A nanobody aimed at this ArsR-family transcriptional regulator from Bacillus faces a problem of mixed chemistry. Its largely helical surface sets greasy side chains among polar and charged ones. Covering the former can pay, but burying the latter without a partner is costly.

The target sequence: MSNVLEVKTDDIELIKVMSHPVRIQIVSHLTKNGKTNVTELVGLLDLPQSTISQHLTKLKSNKIVQAERRGLEVYYSTISHKANKIVSIVAS

The starting nanobody: DVQLQESGGGLVQAGGSLRLSCAASGSISSFIRVGWWRQAPGKEREFVARITSGGDIKLADSVKGRFTISIDSAENTLALQMNRLKPEDTAVYYCFAVGLLVYWGQGTQVTVSS

Predicted complex (target, then binder):
């Protein structure tokens, strides 16, 4: 008897959002290195700040990352167990 | 999984030279970008240098003319040659690589005494 896995709408959206090389790289970095500011992500990924910000907004609106203001800098960290697992599987 | 291991750190007098190496468990030429960041005590991590798979090099302004980044394909290593070292260069130096994911080494301490 085989089990049929029911796929939730939220999980499909998670997979869609994670389906971008820049967003995988952001989540991978945050999972492994912890809280990171936008300036470091820009330098690390060698992309314009506006591009990084658009990806961070997409991740935040889908509850994959959260933002925390510390002085003049905004720091991001991961908050989705499932997103972190997707990155772990892709890394293996 | 990709593992990065730095070596070559140590204590050196101001004006001296040091060469850092970073070994990768996979082919270093398979990464889009490889390079170095550093972190001094109580400070944020700071970009130092990177080289792309196409050979394009970027250096931080603070190290231009003193540091050279290169890939040794035969040894499968990334190198950072650091000349005319200053006490301000004292930091933990981290190798990083960008491929499918972002990978970091454990870091190697560089201390420049005056």
């Amino acid at each position: 008897m085989s089990n049929v896995l029911e796929v939730k709408t939220d999980d499909i959206e998670l997979i869609k959002v994670m389906s971008h090389p820049v967003r995988i790289q952001i989540v991978s970095h945050l999972t492994k290195n912890g809280k990171t500011n936008v300036t470091e992500l820009v330098g690390l990924l060698d992309l314009p700040q506006s591009t990084i910000s658009q990806h961070l907004t997409k991740l935040k609106s889908n509850k994959i990352v959260q933002a925390e203001r510390r002085g003049l800098e905004v720091y991001y960290s991961t908050i989705s167990h499932k997103a972190n697992k997707i990155v772990s599987i892709v890394a293996s | 999984d990709v593992q990065l291991q730095e070596s070559g750190g140590g204590l050196v007098q101001a004006g001296g030279s040091l060469r850092l190496s970073c070994a990768a468990s996979g082919s270093i030429s398979s990464f889009i970008r490889v390079g170095w960041w550093r972190q001094a005590p109580g400070k944020e991590r700071e970009f130092v240098a990177r080289i792309t798979s196409g050979g394009d090099i970027k250096l931080a302004d603070s190290v231009k003319g003193r540091f050279t980044i290169s890939i040794d394909s035969a040894e499968n290593t990334l190198a950072l040659q650091m000349n005319r070292l200053k006490p301000e260069d004292t930091a933990v130096y981290y190798c990083f690589a960008v491929g499918l994911l972002v990978y970091w080494g454990q870091g190697t301490q560089v201390t420049v005494s005056s």

All structures and binding effects here were evaluated in silico, and none was measured. Residues are numbered sequentially along each chain, rather than by an antibody scheme. The starting design had no reliably modelled position on the target.

## Trial 1: The middle of CDR3

The binder's CDR3 loop took V98T, G99K and L101I, at positions with no known contacts. The variant's predicted affinity for the target decreased. It too lacked a convincing pose, so no contact could explain the drop, and the starting sequence was kept.

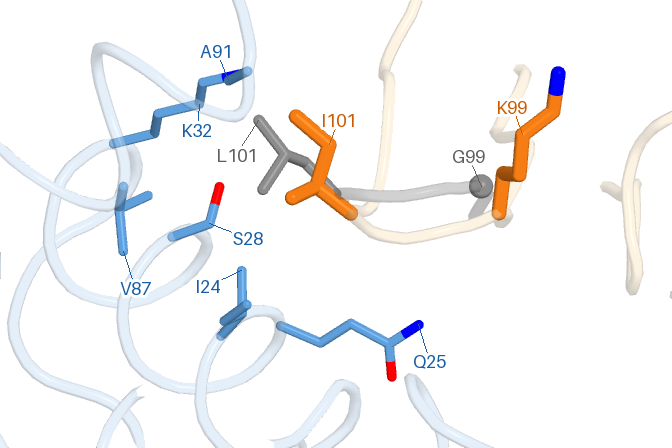
L101I and G99K are shown near target I24, Q25, S28 and A91, with old side chains gray, new ones orange and target residues blue. Throughout, dashed lines are the polar contacts of just the one model drawn; a bond that most other predictions lack is treated as absent in the text.

## Trial 2: Shifting the charge

R33E in CDR1 and R50M in CDR2 removed two of the binder's arginines, while F96E and L101F altered CDR3. None of the old residues had an established partner. Under these substitutions, predicted affinity went down. The loops had become much more negative, but without a dependable pose the cause remained unclear. The set was dropped.

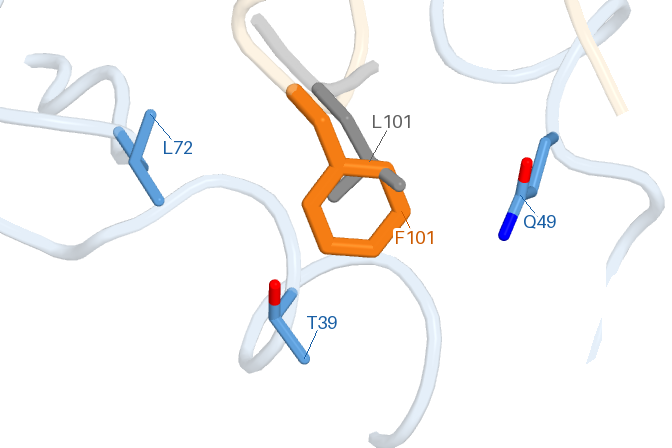
L101F is shown with target T39, Q49 and L72, with the old binder laid onto the new pose.

## Trial 3: All three loops

Again from the undocked starting design, R33I and R50K were combined with K58Y in CDR2 and L101P in CDR3. In silico, this combination lowered affinity. No trustworthy complex emerged. Proline restricts the backbone and may have distorted CDR3, though any of the four could have contributed. None was kept.

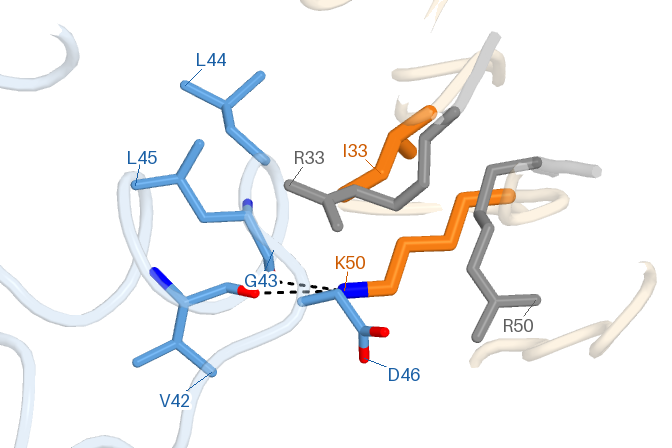
R33I and R50K are shown near target L44, L45 and D46.

## Trial 4: Aliphatic side chains

R50L, F96L, L100I and L101V put aliphatic side chains at four binder positions whose partners were still unknown. The variant's affinity was estimated to be lower than that of the best design so far. Its placement stayed uncertain, leaving no structural explanation, and the starting design stood.

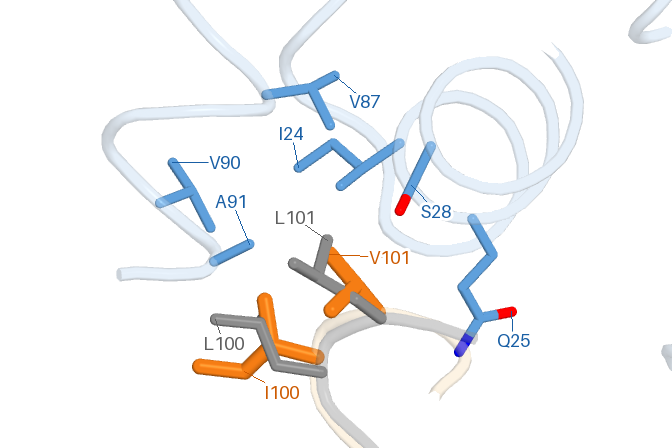
L101V and L100I are shown near target S28, V90 and A91.

## Trial 5: Three changes in CDR1

S29L, I32Q and R33K reworked the binder's CDR1, which had no defined contacts, while preserving the positive charge at position 33. Predicted affinity was roughly maintained. The nanobody still found no settled position, and the substitutions were set aside.

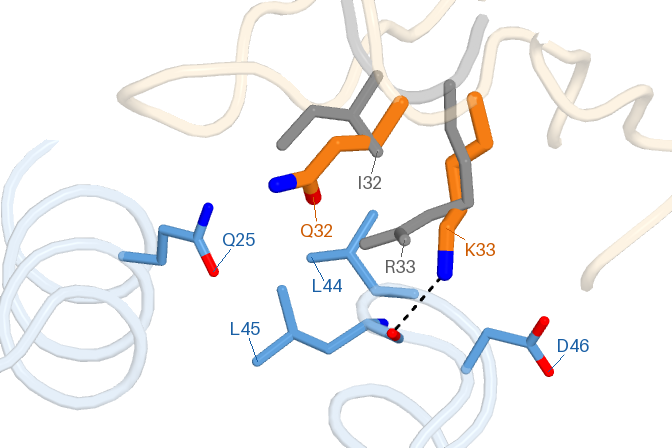
R33K and I32Q are shown near target Q25, L45 and D46.

## Trial 6: Neighbors in CDR1

I32N and R33L replaced two of the same unplaced residues, making the first polar and the second nonpolar. Under this pair, predicted affinity went up, and a credible pose appeared. Binder L33 rested against target D46, while N32 grazed target Q25.

A compact, uncharged side chain may have fitted this spot more easily than a long, charged one, although the two substitutions could not be separated. Both were carried forward.

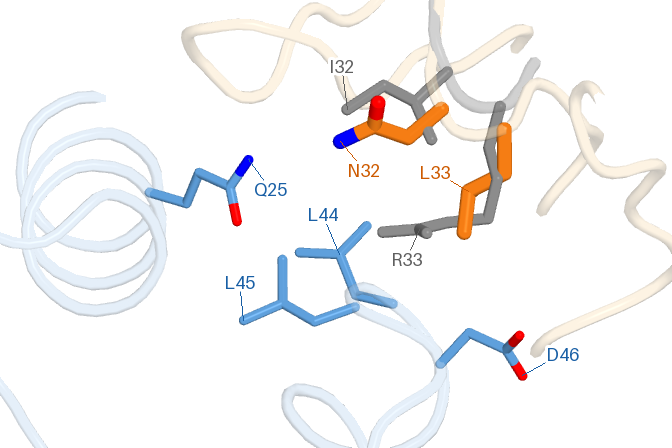
R33L and I32N are shown with target Q25, L45 and D46.

## Trial 7: Three larger side chains

T52K, F96W and V102I came next. Binder T52 had only brushed target D46, and F96 had packed against target L44. V102 had loosely touched target Q25, S28, H29, K32, L44 and L45. In silico, the three substitutions raised affinity.

K52 formed a salt bridge with D46, reaching a carboxylate whose charge threonine could not offset. W96 kept the L44 packing and added a hydrogen bond to that residue's backbone, which tryptophan's ring NH allows and phenylalanine cannot offer. I102, one carbon larger than valine, settled against H29 and L45. Each plausibly helped, and all three were kept.

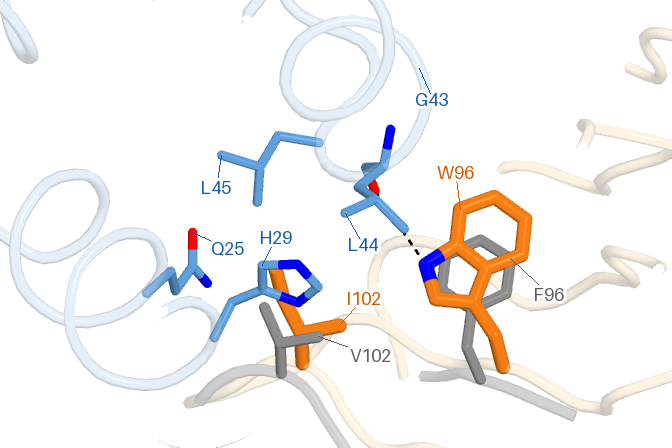
V102I and F96W are shown with target H29, L44 and L45.

## Trial 8: An isomer at position 100

L100I moved the branch point of a CDR3 side chain that lay in light contact with target Q25 and V90. The variant's affinity was estimated to be close to that of the best design so far. I100 made a hydrogen bond to Q25, but through its backbone, which leucine also has. The two isomers seemed about equally suitable here, and L100 stayed.

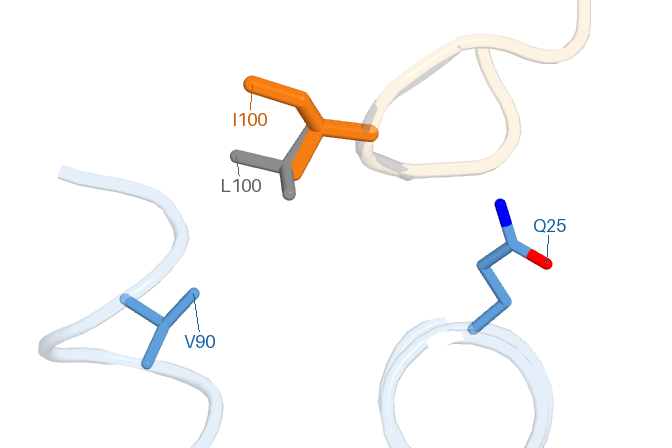
L100I is shown with target Q25 and V90.

## Trial 9: An isomer at position 33

L33I made the same exchange in CDR1, where the binder's leucine lay against target D46. The variant's predicted affinity increased. I33 packed against target L45 instead, and binder I102 gained contact with target L44.

This lone substitution could take the credit. Branching closer to the backbone probably let the side chain meet a leucine, a better partner for a hydrocarbon than aspartate. I33 was retained. It had also appeared in trial 3, where different surrounding residues may have hidden its value.

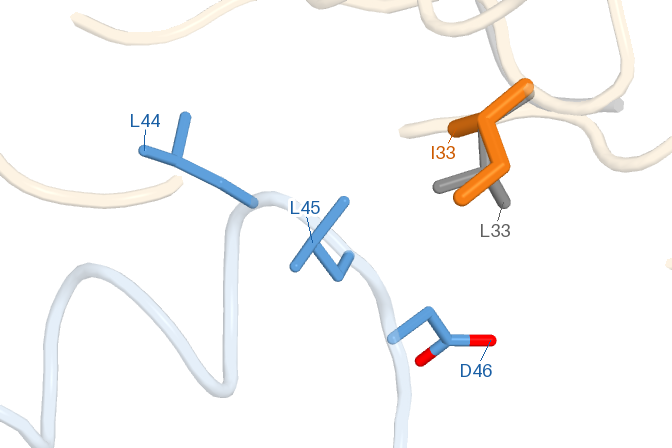
L33I is shown with target L44, L45 and D46.

## Trial 10: Reshaping the nonpolar contacts

I33G, L100F, L101P and I102L changed four interface residues. Binder I33 had packed on target L45, L101 on A91, and I102 on H29, L44 and L45. L100 by now lay against target V90, with a backbone hydrogen bond to Q25. Under these substitutions, predicted affinity went down sharply.

The pose was no longer reliable. Glycine removed a packing side chain and proline constrained the loop, either of which could have undone the fit. The variant was discarded.

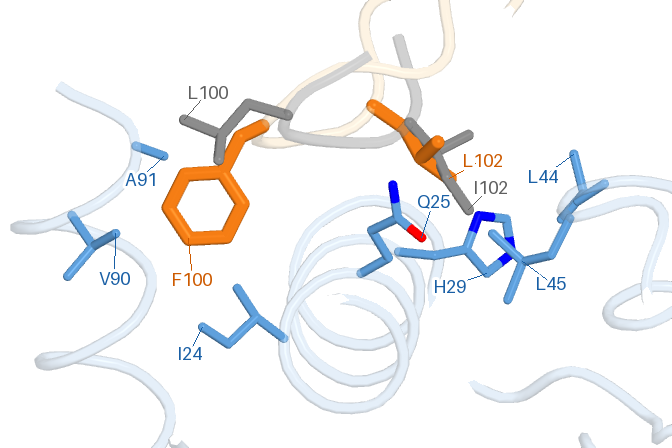
I102L and L100F are shown near target H29, L44, L45 and V90.

## Trial 11: CDR3 and a CDR2 lysine

K52T was combined with G99E, L100P and I102N. Binder K52 had paired with target D46, and the backbones of G99 and L100 had bonded to Q25. L100 had also covered target V90, and I102 had covered H29, L44 and L45. In silico, this set lowered affinity severely.

No dependable pose remained. Likely costs included the lost charge pair, proline's missing backbone NH and a polar amide facing two leucines. Nothing was carried forward.

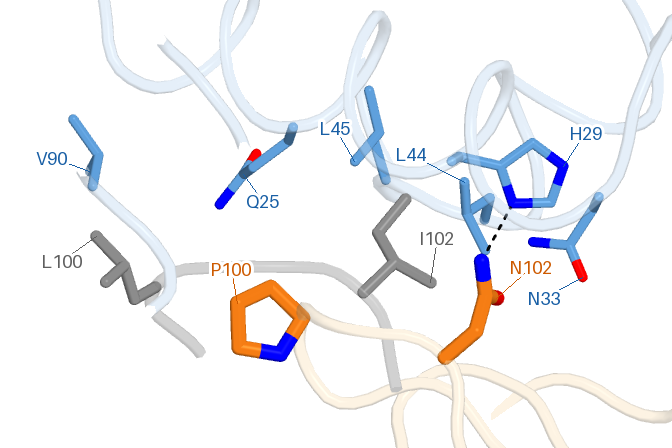
I102N and L100P are shown near target Q25, L44, L45 and V90.

## Trial 12: In and around the interface

N32Q and I57T changed binder residues with no steady contact. They came with L100I and L101V, where L100 had engaged target Q25 and V90, and L101 had packed on A91. The variant's affinity was estimated to be higher than that of the best design so far.

V101 packed against both S28 and A91 of the target, and I100 kept V90 but not the Q25 bond. Binder Q32 skimmed Q25, while T57 stayed clear. A shorter side chain may have nestled better beside the small serine and alanine, but no substitution was isolated. All four were kept, including the CDR3 pair that had not rescued trial 4.

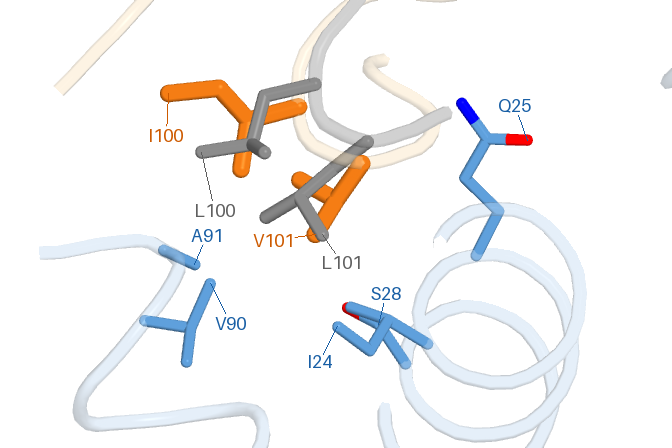
L101V and L100I are shown with target S28, V90 and A91.

## Trial 13: A lysine and two amides

R50K, V98Q and I100N followed. Binder R50 had formed a salt bridge with target D46, V98 had lightly touched Q25, L44 and L45, and I100 had packed on V90. The variant's predicted affinity decreased greatly.

The binder lost its defined placement. Amides give up favorable contacts with water when buried, so placing them beside leucine and valine was a plausible cause, though R50K may have contributed. The set was rejected.

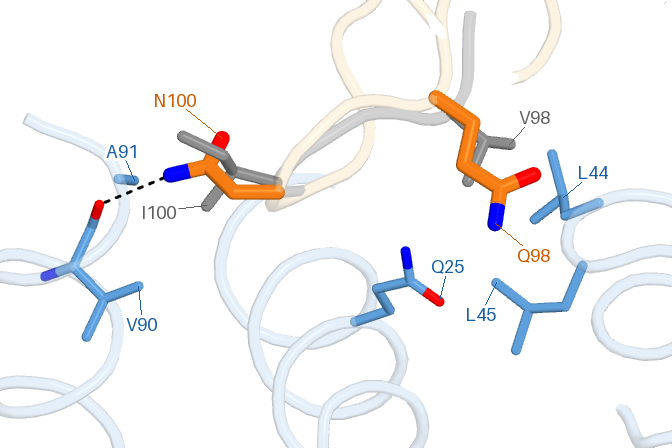
V98Q and I100N are shown near target L44, L45 and V90.

## Trial 14: Positions 50, 99 and 101

R50Y, G99Q and V101N replaced the binder arginine paired with target D46, the glycine whose backbone bonded to Q25, and the valine against S28 and A91. Under these substitutions, predicted affinity fell steeply.

Again there was no credible pose. Tyrosine could not supply arginine's charge, glutamine may have crowded the space around glycine, and asparagine made a nonpolar contact polar. None was kept.

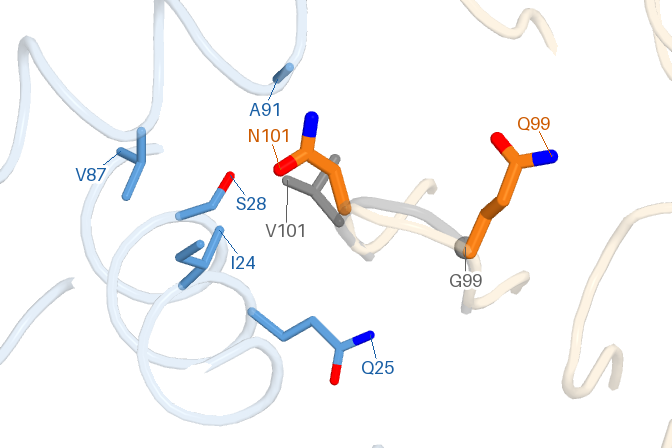
V101N and G99Q are shown near target Q25, S28 and A91, with the variant laid onto the earlier design's pose.

## Trial 15: Two hydroxyls and a lysine

I33S and I100T replaced the binder isoleucines on target L45 and V90, while R50K changed a partner of D46. In silico, the combination lowered affinity by a wide margin.

This time a pose survived. K50 still bridged to D46, but S33 made no lasting contact and T100 only grazed target I24, Q25 and V90. Binder W96 also lost its hydrogen bond to the L44 backbone. Weakened packing therefore seemed a likelier cause than the lysine. The variant was dropped.

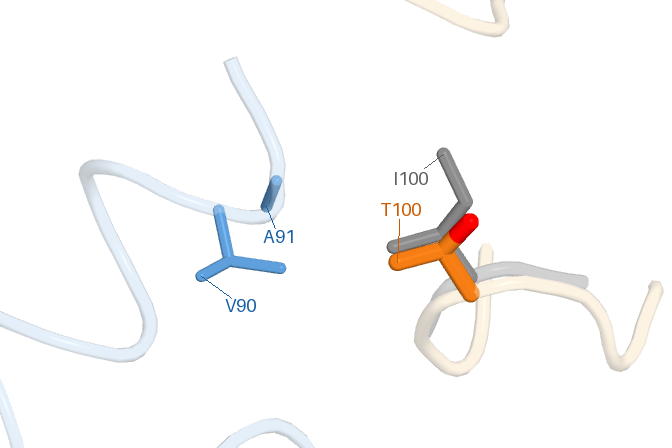
I100T is shown with target V90 and A91.

## Trial 16: Arginine and threonine

K52R and I100T changed the binder lysine paired with target D46 and the isoleucine against V90. The variant's affinity was estimated to be lower than that of the best design so far.

R52 kept the salt bridge and added a hydrogen bond to the D46 backbone, T100 still packed on V90, and binder Q32 gained a hydrogen bond to Q25. However, the binder's framework R45 lost its salt bridge with target E40. That loss, or threonine's smaller nonpolar surface, may have outweighed the gains. Neither substitution was kept.

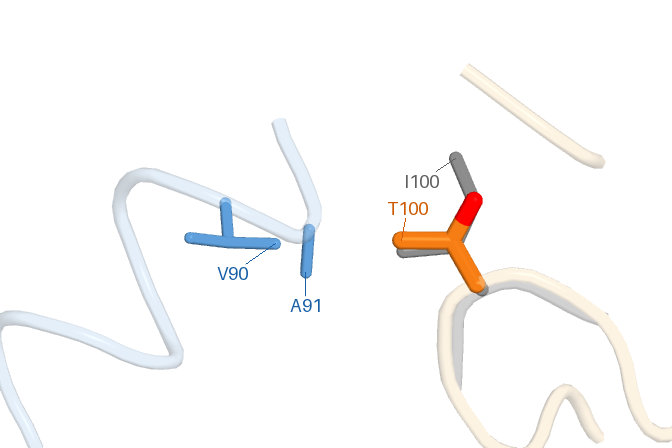
I100T is shown beside target V90 and A91.

## Trial 17: Aromatics and the CDR2 charges

I33W and I102F enlarged the binder residues sharing target L45, the latter also touching H29 and L44. R50K and K52N altered both basic partners of D46. The variant's predicted affinity decreased sharply.

No reliable complex remained. The rings may have been too bulky for spaces that suited isoleucine, and asparagine removed a positive charge. These substitutions were also discarded.

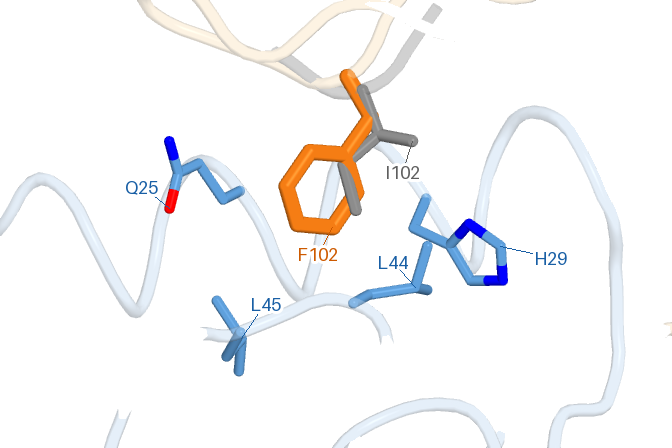
I102F is shown near target H29, L44 and L45.

## What the target wants

The best design overall came from trial 12 and carried I32Q, R33I, T52K, I57T, F96W, L100I, L101V and V102I. It had a confidently modelled interface and far better predicted binding than the start.

Its sequence: DVQLQESGGGLVQAGGSLRLSCAASGSISSFQIVGWWRQAPGKEREFVARIKSGGDTKLADSVKGRFTISIDSAENTLALQMNRLKPEDTAVYYCWAVGIVIYWGQGTQVTVSS

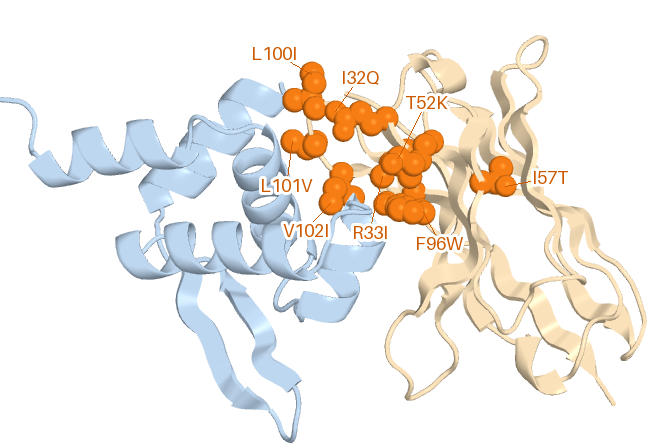
The whole final complex is shown with the target pale blue, the binder pale orange and side chains that differ from the start as orange spheres.

The predictions favor a close nonpolar fit around target H29, L44 and L45. Binder I33 and I102 supplied it along with framework W37 and W104, while W96 combined packing with a hydrogen bond to the L44 backbone. Isoleucine at position 33 had the cleanest support, beating leucine in a direct comparison. Nearby, the favored arrangement was leucine or isoleucine at binder position 100 against target V90, valine at 101 against S28 and A91, and glycine at 99, bonded through its backbone to Q25.

The predictions also favor positive partners for the target's acids: binder R50 and K52 for D46, and framework R45 for E40. Framework E44 hydrogen-bonded to target N37 and Y75, although it sat near the like charge of E40.

They argue against polar replacements at the packing positions, proline in CDR3, bulky rings at 33, 100 or 102, and removing the charges facing D46. Those warnings rest on substitutions made in groups, so each is less certain than the overall pattern of snug nonpolar packing bordered by matched charges.